Interviewer: The target is an Enterobacter transposase IS204/IS1001/IS1096/IS1165 DDE domain-containing protein, possibly just one domain of it.

Target sequence: MQYKIMSDEFIILDVEKINGYLCAIESLNGADYPKVDYSFTHLKNTGSLLKSIEGHIAATYPNTVLDYWHIKIENINKSQFRESIKTWFFRFGRAEVLRDQLKPLQDGFLALLNQLVYTPQIYRINMIPPVWYATCWESILLDSIMVYLCLNLTLMNDLYCAILRFYI

Starting minibinder: SRQRRKEVERRARYIINLMAEAERQERRLKAGDLSPEERAEIEAWLAHSEAEIEAEFEQFEEEVAELRRE

Predicted complex (target, then binder):
């Protein structure tokens, strides 16, 4: 229960700040192209890394059967993490035009992460859900003294926008 | 409400992807070149996915109703 030593309100505030940077970056990247969806989430620690990931899936998709999900956890280093961030933030066709705006946002995001997590263990979460999440997706978990923080990066499929228009 | 709208979008994406995967598996059944074991596995998964799609769609509708009440 190490996250109880750290105030939940303190974590919530920092997570909100990080999501603010992510929202700014996705607004620049997704204006005229398939939308991206970046989010940063504090996962409840329910005993172990794997159990905490499973708990998050069950909370997110309460009607799923966990046995159909295949979860693999890969330890990655800081260089691999930074390369993933660079790829996701600068991958889409407007990056060269928007570099002066994207670079400071990336730097601010990374600075906030570094303040929130001290020397984390970094994991790429490779999931094979019963369904494809998106065209491309990546989940990266930061473990700092049993505080689990998950960065979710997705490139969204245009088809679901039609369903949203029908219902919203 | 931005966060709630994004969560509703994520559920819609999940539902669309469940439906697309179910369609792929139905095509495999129609192709007819499966072993009895493979057929049974696909049919079991399809039954589960139909129930999950229905339940997820009900959740989606509730979330949309909540957004409209704001």
């Amino acid at each position: 229960m190490q996250y109880k030593i750290m105030s939940d309100e303190f974590i919530i505030l920092d997570v909100e700040k990080i999501n603010g940077y992510l929202c700014a970056i996705e607004s620049l990247n997704g204006a005229d192209y398939p939308k991206v969806d970046y989010s940063f989430t504090h996962l409840k620690n329910t005993g172990s890394l794997l159990k905490s990931i499973e708990g998050h899936i069950a909370a997110t998709y309460p009607n799923t059967v966990l046995d159909y999900w295949h979860i693999k956890i890969e330890n990655i280093n800081k260089s691999q993490f930074r390369e993933s961030i660079k790829t996701w933030f600068f991958r889409f066709g407007r990056a060269e035009v928007l570099r002066d705006q994207l670079k400071p946002l990336q730097d601010g995001f990374l600075a906030l992460l570094n303040q929130l997590v001290y020397t984390p263990q970094i994991y790429r979460i490779n999931m094979i859900p019963p369904v494809w999440y998106a065209t491309c997706w990546e989940s990266i978990l930061l473990d700092s003294i049993m505080v689990y923080l998950c960065l979710n990066l997705t490139l969204m499929n245009d088809l679901y926008c039609a369903i949203l228009r029908f219902y919203i | 409400s931005r966060q709630r709208r994004k969560e509703v979008e994520r559920r819609a994406r999940y539902i669309i992807n469940l439906m697309a995967e179910a369609e792929r598996q139905e095509r495999r059944l129609k192709a007819g070149d499966l072993s009895p074991e493979e057929r049974a596995e696909i049919e079991a998964w399809l039954a589960h996915s139909e129930a999950e799609i229905e339940a997820e769609f009900e959740q989606f509708e509730e979330e949309v109703a909540e957004l409209r009440r704001e």

Designer: All structures and outcomes here are computed predictions, untested by experiment.

Interviewer: The first mutant is R24→N + E52→Q. Binder R24 has no stable contact, while E52 rests against target N63 and T64. How does it compare with the starting design?

Designer: It is predicted to bind far worse and is set aside. No reliable bound structure emerges. Both substitutions remove a charge, but their effects can't be separated.

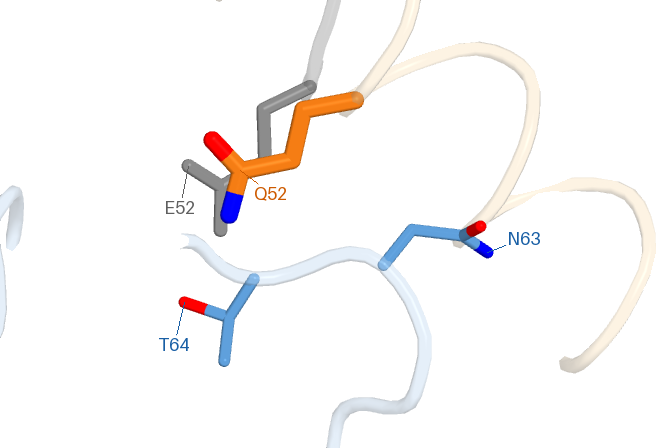
Binder E52→Q near target N63 and T64, with the old side chain gray, the new one orange and target residues blue. Here and below, any dashes link polar atoms that lie close in one sampled model; the text counts only contacts that most of the models share.

Interviewer: Binder W45, in helix 2, lies against target Y68. Would W45→F outcompete the starting design?

Designer: Plausibly not; the predictions are evenly matched, so W45 stays. Phenylalanine still meets Y68, suggesting a smaller aromatic ring suffices.

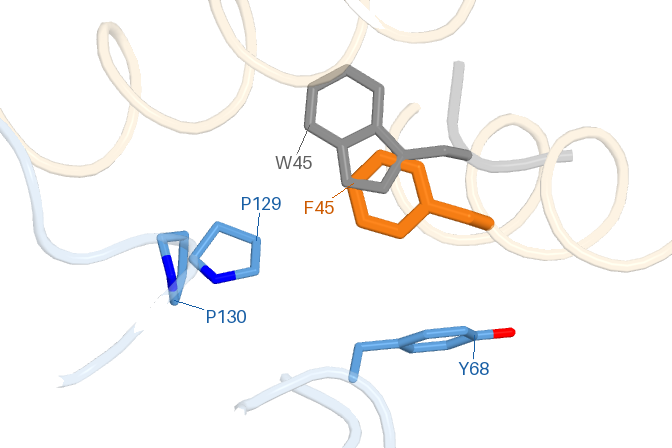
Binder W45→F with target Y68, P129 and P130.

Interviewer: In L18→Y + A55→T + F57→I, the old residues touch target V131, N63 and Y167, respectively. Is binding better?

Designer: No, it's predicted to be worse, so we keep the starting design. The mutant can't be placed confidently on the target, and with three contacts altered together, the cause is unclear.

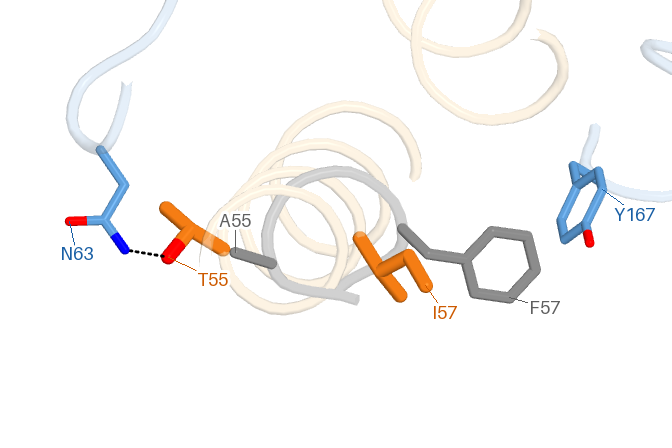
Binder A55→T + F57→I with target N63 and Y167.

Interviewer: Binder E56 hydrogen-bonds to N63 in a target loop. How does E56→R compare?

Designer: Its predicted binding is far worse, and E56 stays. There is no dependable complex to inspect, but arginine is longer, positive and a hydrogen-bond donor, so it probably can't replace glutamate as an acceptor.

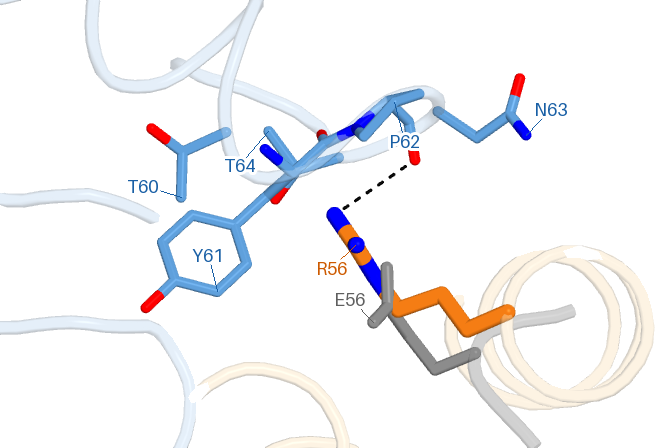
Binder E56→R beside target T60 through T64.

Interviewer: Next is R13→A + N17→A + E54→P. Binder R13 forms a salt bridge with target D37 and touches M156 and Y160. N17 touches target V131 and hydrogen-bonds to the backbone of W132 and Y133. E54 has no lasting contact. Would this outcompete the starting design?

Designer: Yes, the predictions say it plausibly would, and it becomes the best design so far. A13 retains only Y160, A17 sits against V131 and Y133, and P54 stays out of the interface. Binder E52 loses target T64.

Small side chains may let helix 1 settle against this largely hydrophobic patch without burying polar groups. Proline usually strains a helix, though its role here is unknown, and no substitution can be credited individually.

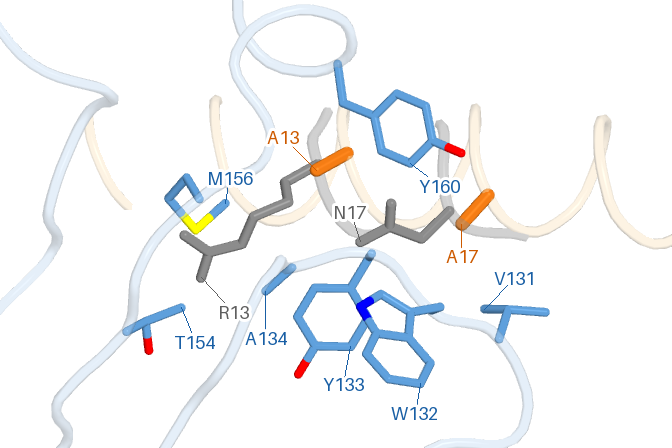
Binder R13→A + N17→A with target V131, W132, Y133, M156 and Y160.

Interviewer: Consider E56→K + R68→L. Binder E56 hydrogen-bonds to target N63, and R68 to the backbone of target Y167. Is binding better?

Designer: No, it's modelled as worse, so neither is kept. K56 touches N63 without the hydrogen bond, and L68 has no stable partner. Binder R11 and H48 also lose their hydrogen bonds to the backbone of target T60 and N63. The loop's polar network seems disturbed, though either substitution could be responsible.

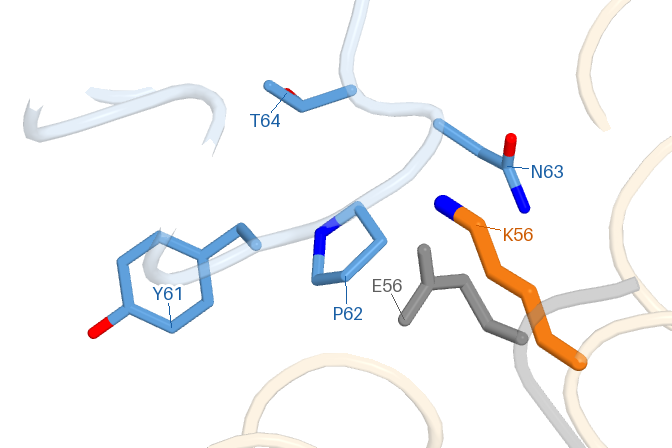
Binder E56→K beside target Y61 through T64.

Interviewer: Binder Q59 only grazes target P62 and N63. How does Q59→L compare with the best design so far?

Designer: It is predicted to bind better and is carried forward. L59 packs against P62. Proline's ring offers a small nonpolar surface, which leucine probably covers better than a polar amide does.

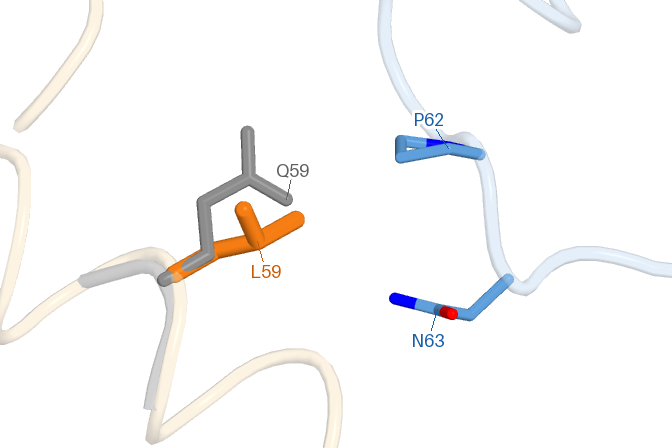
Binder Q59→L with target P62 and N63.

Interviewer: At this stage, binder F57 just brushes target Y167. Would F57→R outcompete the best design so far?

Designer: Plausibly not; they come out level in the predictions, so F57 remains. R57 finds no consistent partner, and binder E9 loses target L164. The ring's glancing contact apparently contributes little.

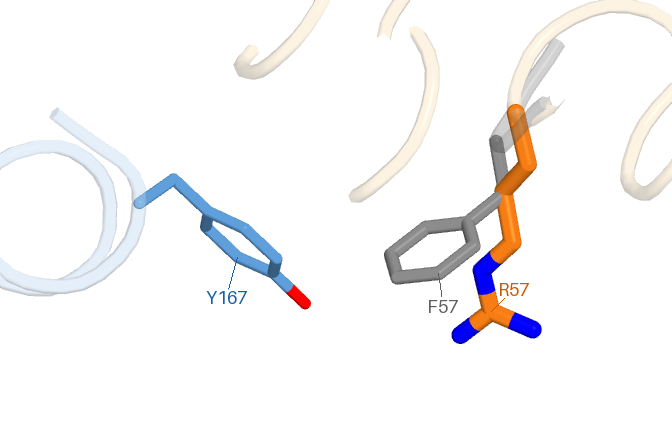
Binder F57→R near target Y167.

Interviewer: Now A17→Q + L18→V + A55→M. Binder A17 touches target V131, Y133 and Y160, L18 touches V131, and A55 touches N63. Is binding better?

Designer: No, it's expected to be far worse, and all three are dropped. No trustworthy binding arrangement appears. Replacing the alanines may crowd the interface, and valine is less suited to helices than leucine, but none is isolated.

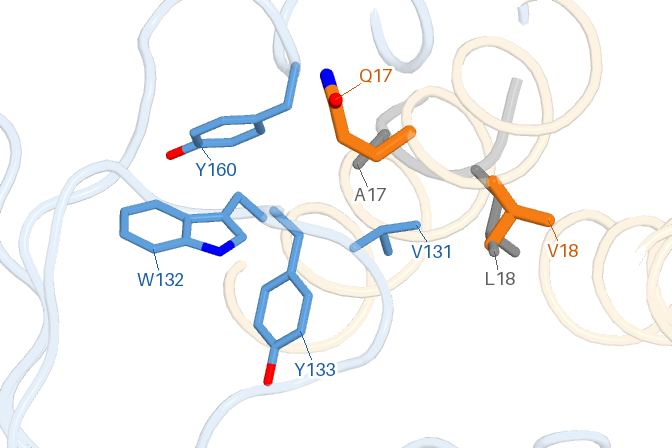
Binder A17→Q + L18→V with target V131, W132, Y133 and Y160.

Interviewer: How does E56→D + L67→V compare? Binder E56 has its hydrogen bond to target N63, while L67 has no regular contact.

Designer: It is predicted to bind worse and isn't adopted. D56 still hydrogen-bonds to N63 and V67 skims target I168, but binder A55 loses N63. The shorter acid may shift the helix against the loop, or both new residues may weaken the helix itself.

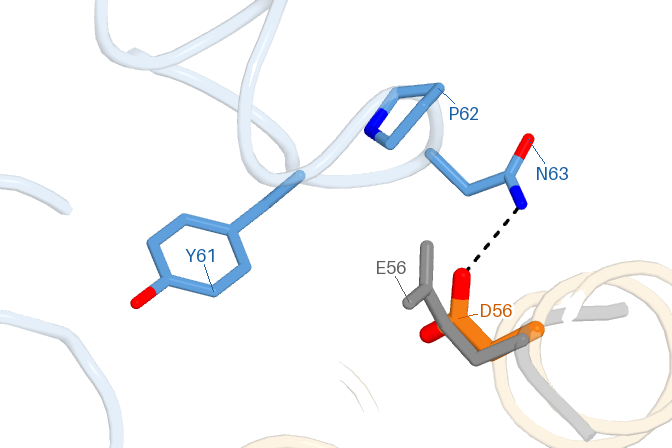
Binder E56→D with target Y61, P62 and N63.

Interviewer: Would E56→W, replacing that same partner of target N63, outcompete the best design so far?

Designer: No, it would plausibly lose, and by a wide predicted margin. W56 lies against target Y61 and P62, and binder R2 gains a hydrogen bond to target S27. However, the N63 hydrogen bond disappears, as does binder A55's contact there. Together with the arginine, lysine and aspartate mutants, this suggests that both glutamate's reach and its acceptor chemistry matter. E56 stays.

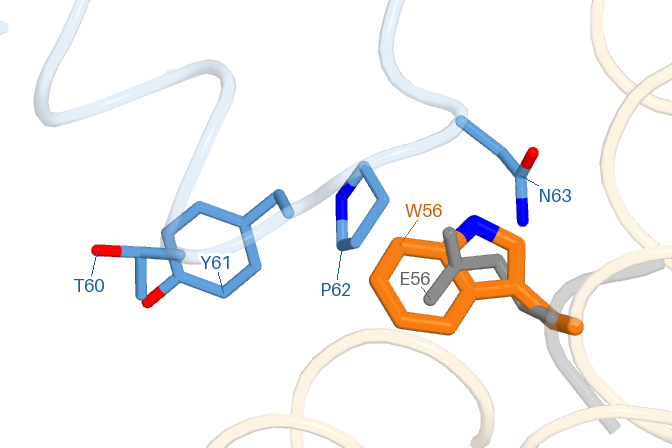
Binder E56→W beside target T60 through N63.

Interviewer: Binder L59 rests on target P62. Is binding better after L59→F?

Designer: No, the computed result is worse, so leucine stays. F59 also touches P62, so the contacts don't explain the difference. Perhaps a rigid, flat ring fits this spot less well.

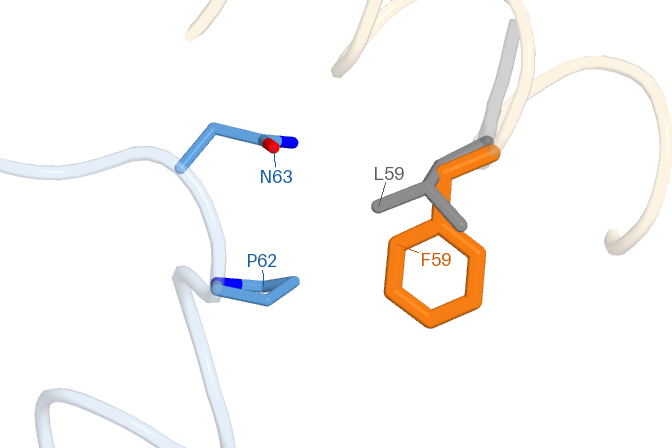
Binder L59→F with target P62 and N63.

Interviewer: Take K6→E + A13→S. Binder K6 forms salt bridges with target E26 and D37 and hydrogen-bonds to the backbone of Y38. A13 touches target Y160. How does the mutant compare?

Designer: Predicted binding is far worse, and it is discarded. Its position on the target is unresolved. An acid facing two target acids would likely be repelled, although serine's added polarity beside Y160 could also contribute.

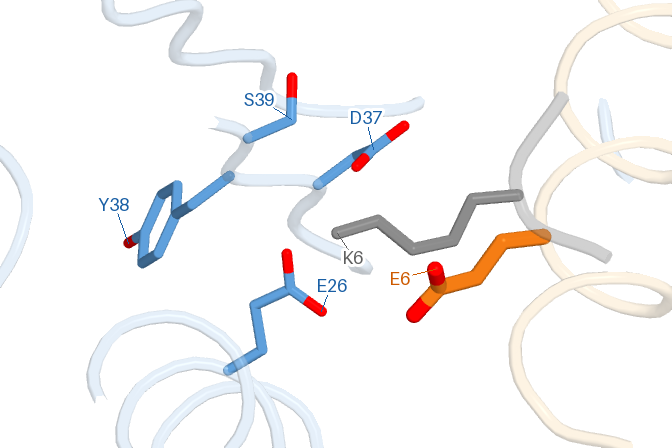
Binder K6→E with target E26, D37, Y38 and S39.

Interviewer: In R4→L + E9→K, binder R4 has no persistent contact and E9 touches target L164. Would this outcompete the best design so far?

Designer: Yes, plausibly; it is predicted to bind better, and both are carried forward. L4 remains off the interface, while K9 touches Y160 as well as L164. Binder A12 gains target I163, and binder I16 gains target L159. Helix 1 may sit more snugly against the target's hydrophobic helix, but either substitution could be behind that.

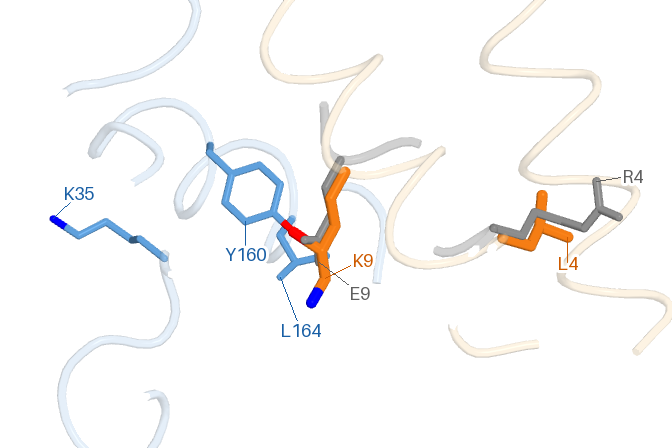
Binder R4→L + E9→K with target K35, Y160 and L164.

Interviewer: In this new background, binder W45 still touches target Y68. Is binding better with W45→F?

Designer: Not better; it's essentially unchanged in the prediction, and W45 is retained. F45 keeps Y68, while binder A12 loses target I163. Again, either aromatic seems adequate.

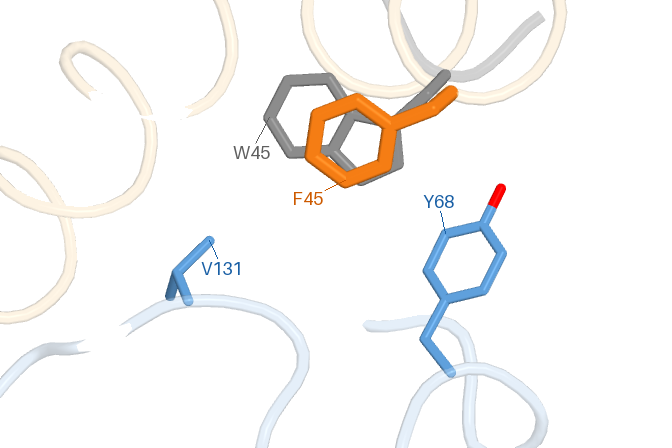
Binder W45→F with target Y68 and V131.

Interviewer: Binder K9 lies against target Y160 and L164. How does the reversal K9→E compare?

Designer: It is predicted to bind comparably, so K9 stays. E9 keeps L164 and forms a salt bridge with target K35. Binder A17 gains target Y160 and binder F60 gains L164, while the A12 and I16 contacts gained earlier disappear. These exchanges may balance out. Since either charge works, the earlier improvement can't be assigned to lysine alone; R4→L may contribute indirectly.

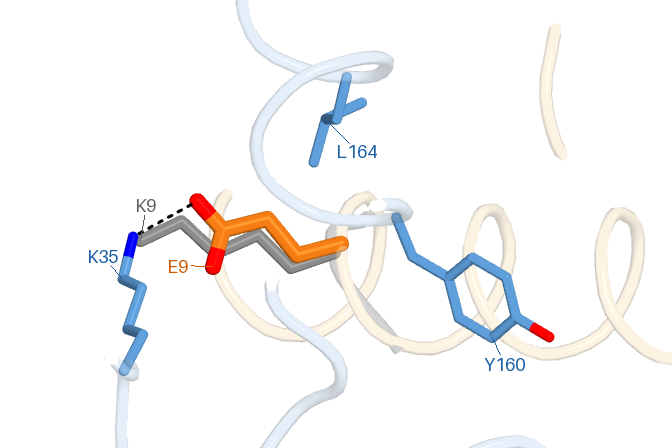
Binder K9→E with target K35, Y160 and L164.

Interviewer: Which design is best overall?

Designer: The one carrying R4→L + E9→K + R13→A + N17→A + E54→P + Q59→L. It is predicted to bind far better than the start, with a confidently modelled interface.

Its sequence: SRQLRKEVKRRAAYIIALMAEAERQERRLKAGDLSPEERAEIEAWLAHSEAEIPAEFELFEEEVAELRRE

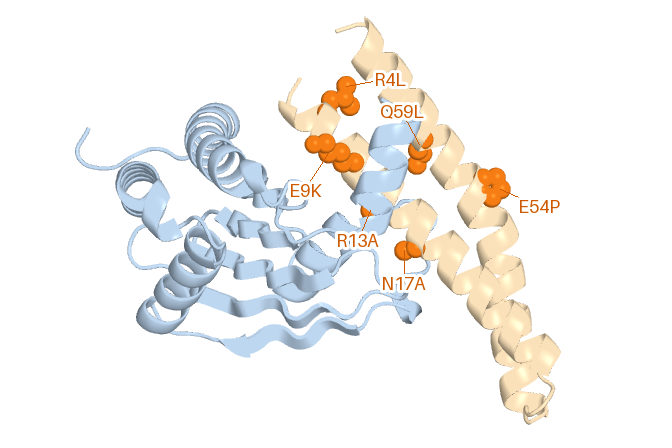
The final complex, with the target pale blue, the binder pale orange and side chains that differ from the start as orange spheres.

Interviewer: What does this target want from a binder?

Designer: On helix 1, the predictions favor positive side chains facing the target's acids: binder K6 against E26 and D37, and R10 against D37. Further along, they favor small or nonpolar residues. Binder A12, A13 and I16 cover target L159, Y160 and I163, while Y14, A17 and L18 gather around target V131. Position 9 accepts lysine or glutamate, probably because both have a carbon stem to lay against L164.

On helix 2, they favor glutamate at 56 to hydrogen-bond with target N63, and leucine at 59 against P62. Binder H48, E52 and A55 line that same loop. Either tryptophan or phenylalanine serves at 45 against target Y68. Binder F60 covers target Y167, while position 57 tolerates arginine.

The clearest things to avoid are arginine or tryptophan at 56 and phenylalanine at 59. With less certainty, since they come in combinations, the predictions also discourage lysine or aspartate at 56, an acid at 6, and larger residues at 17 and 55.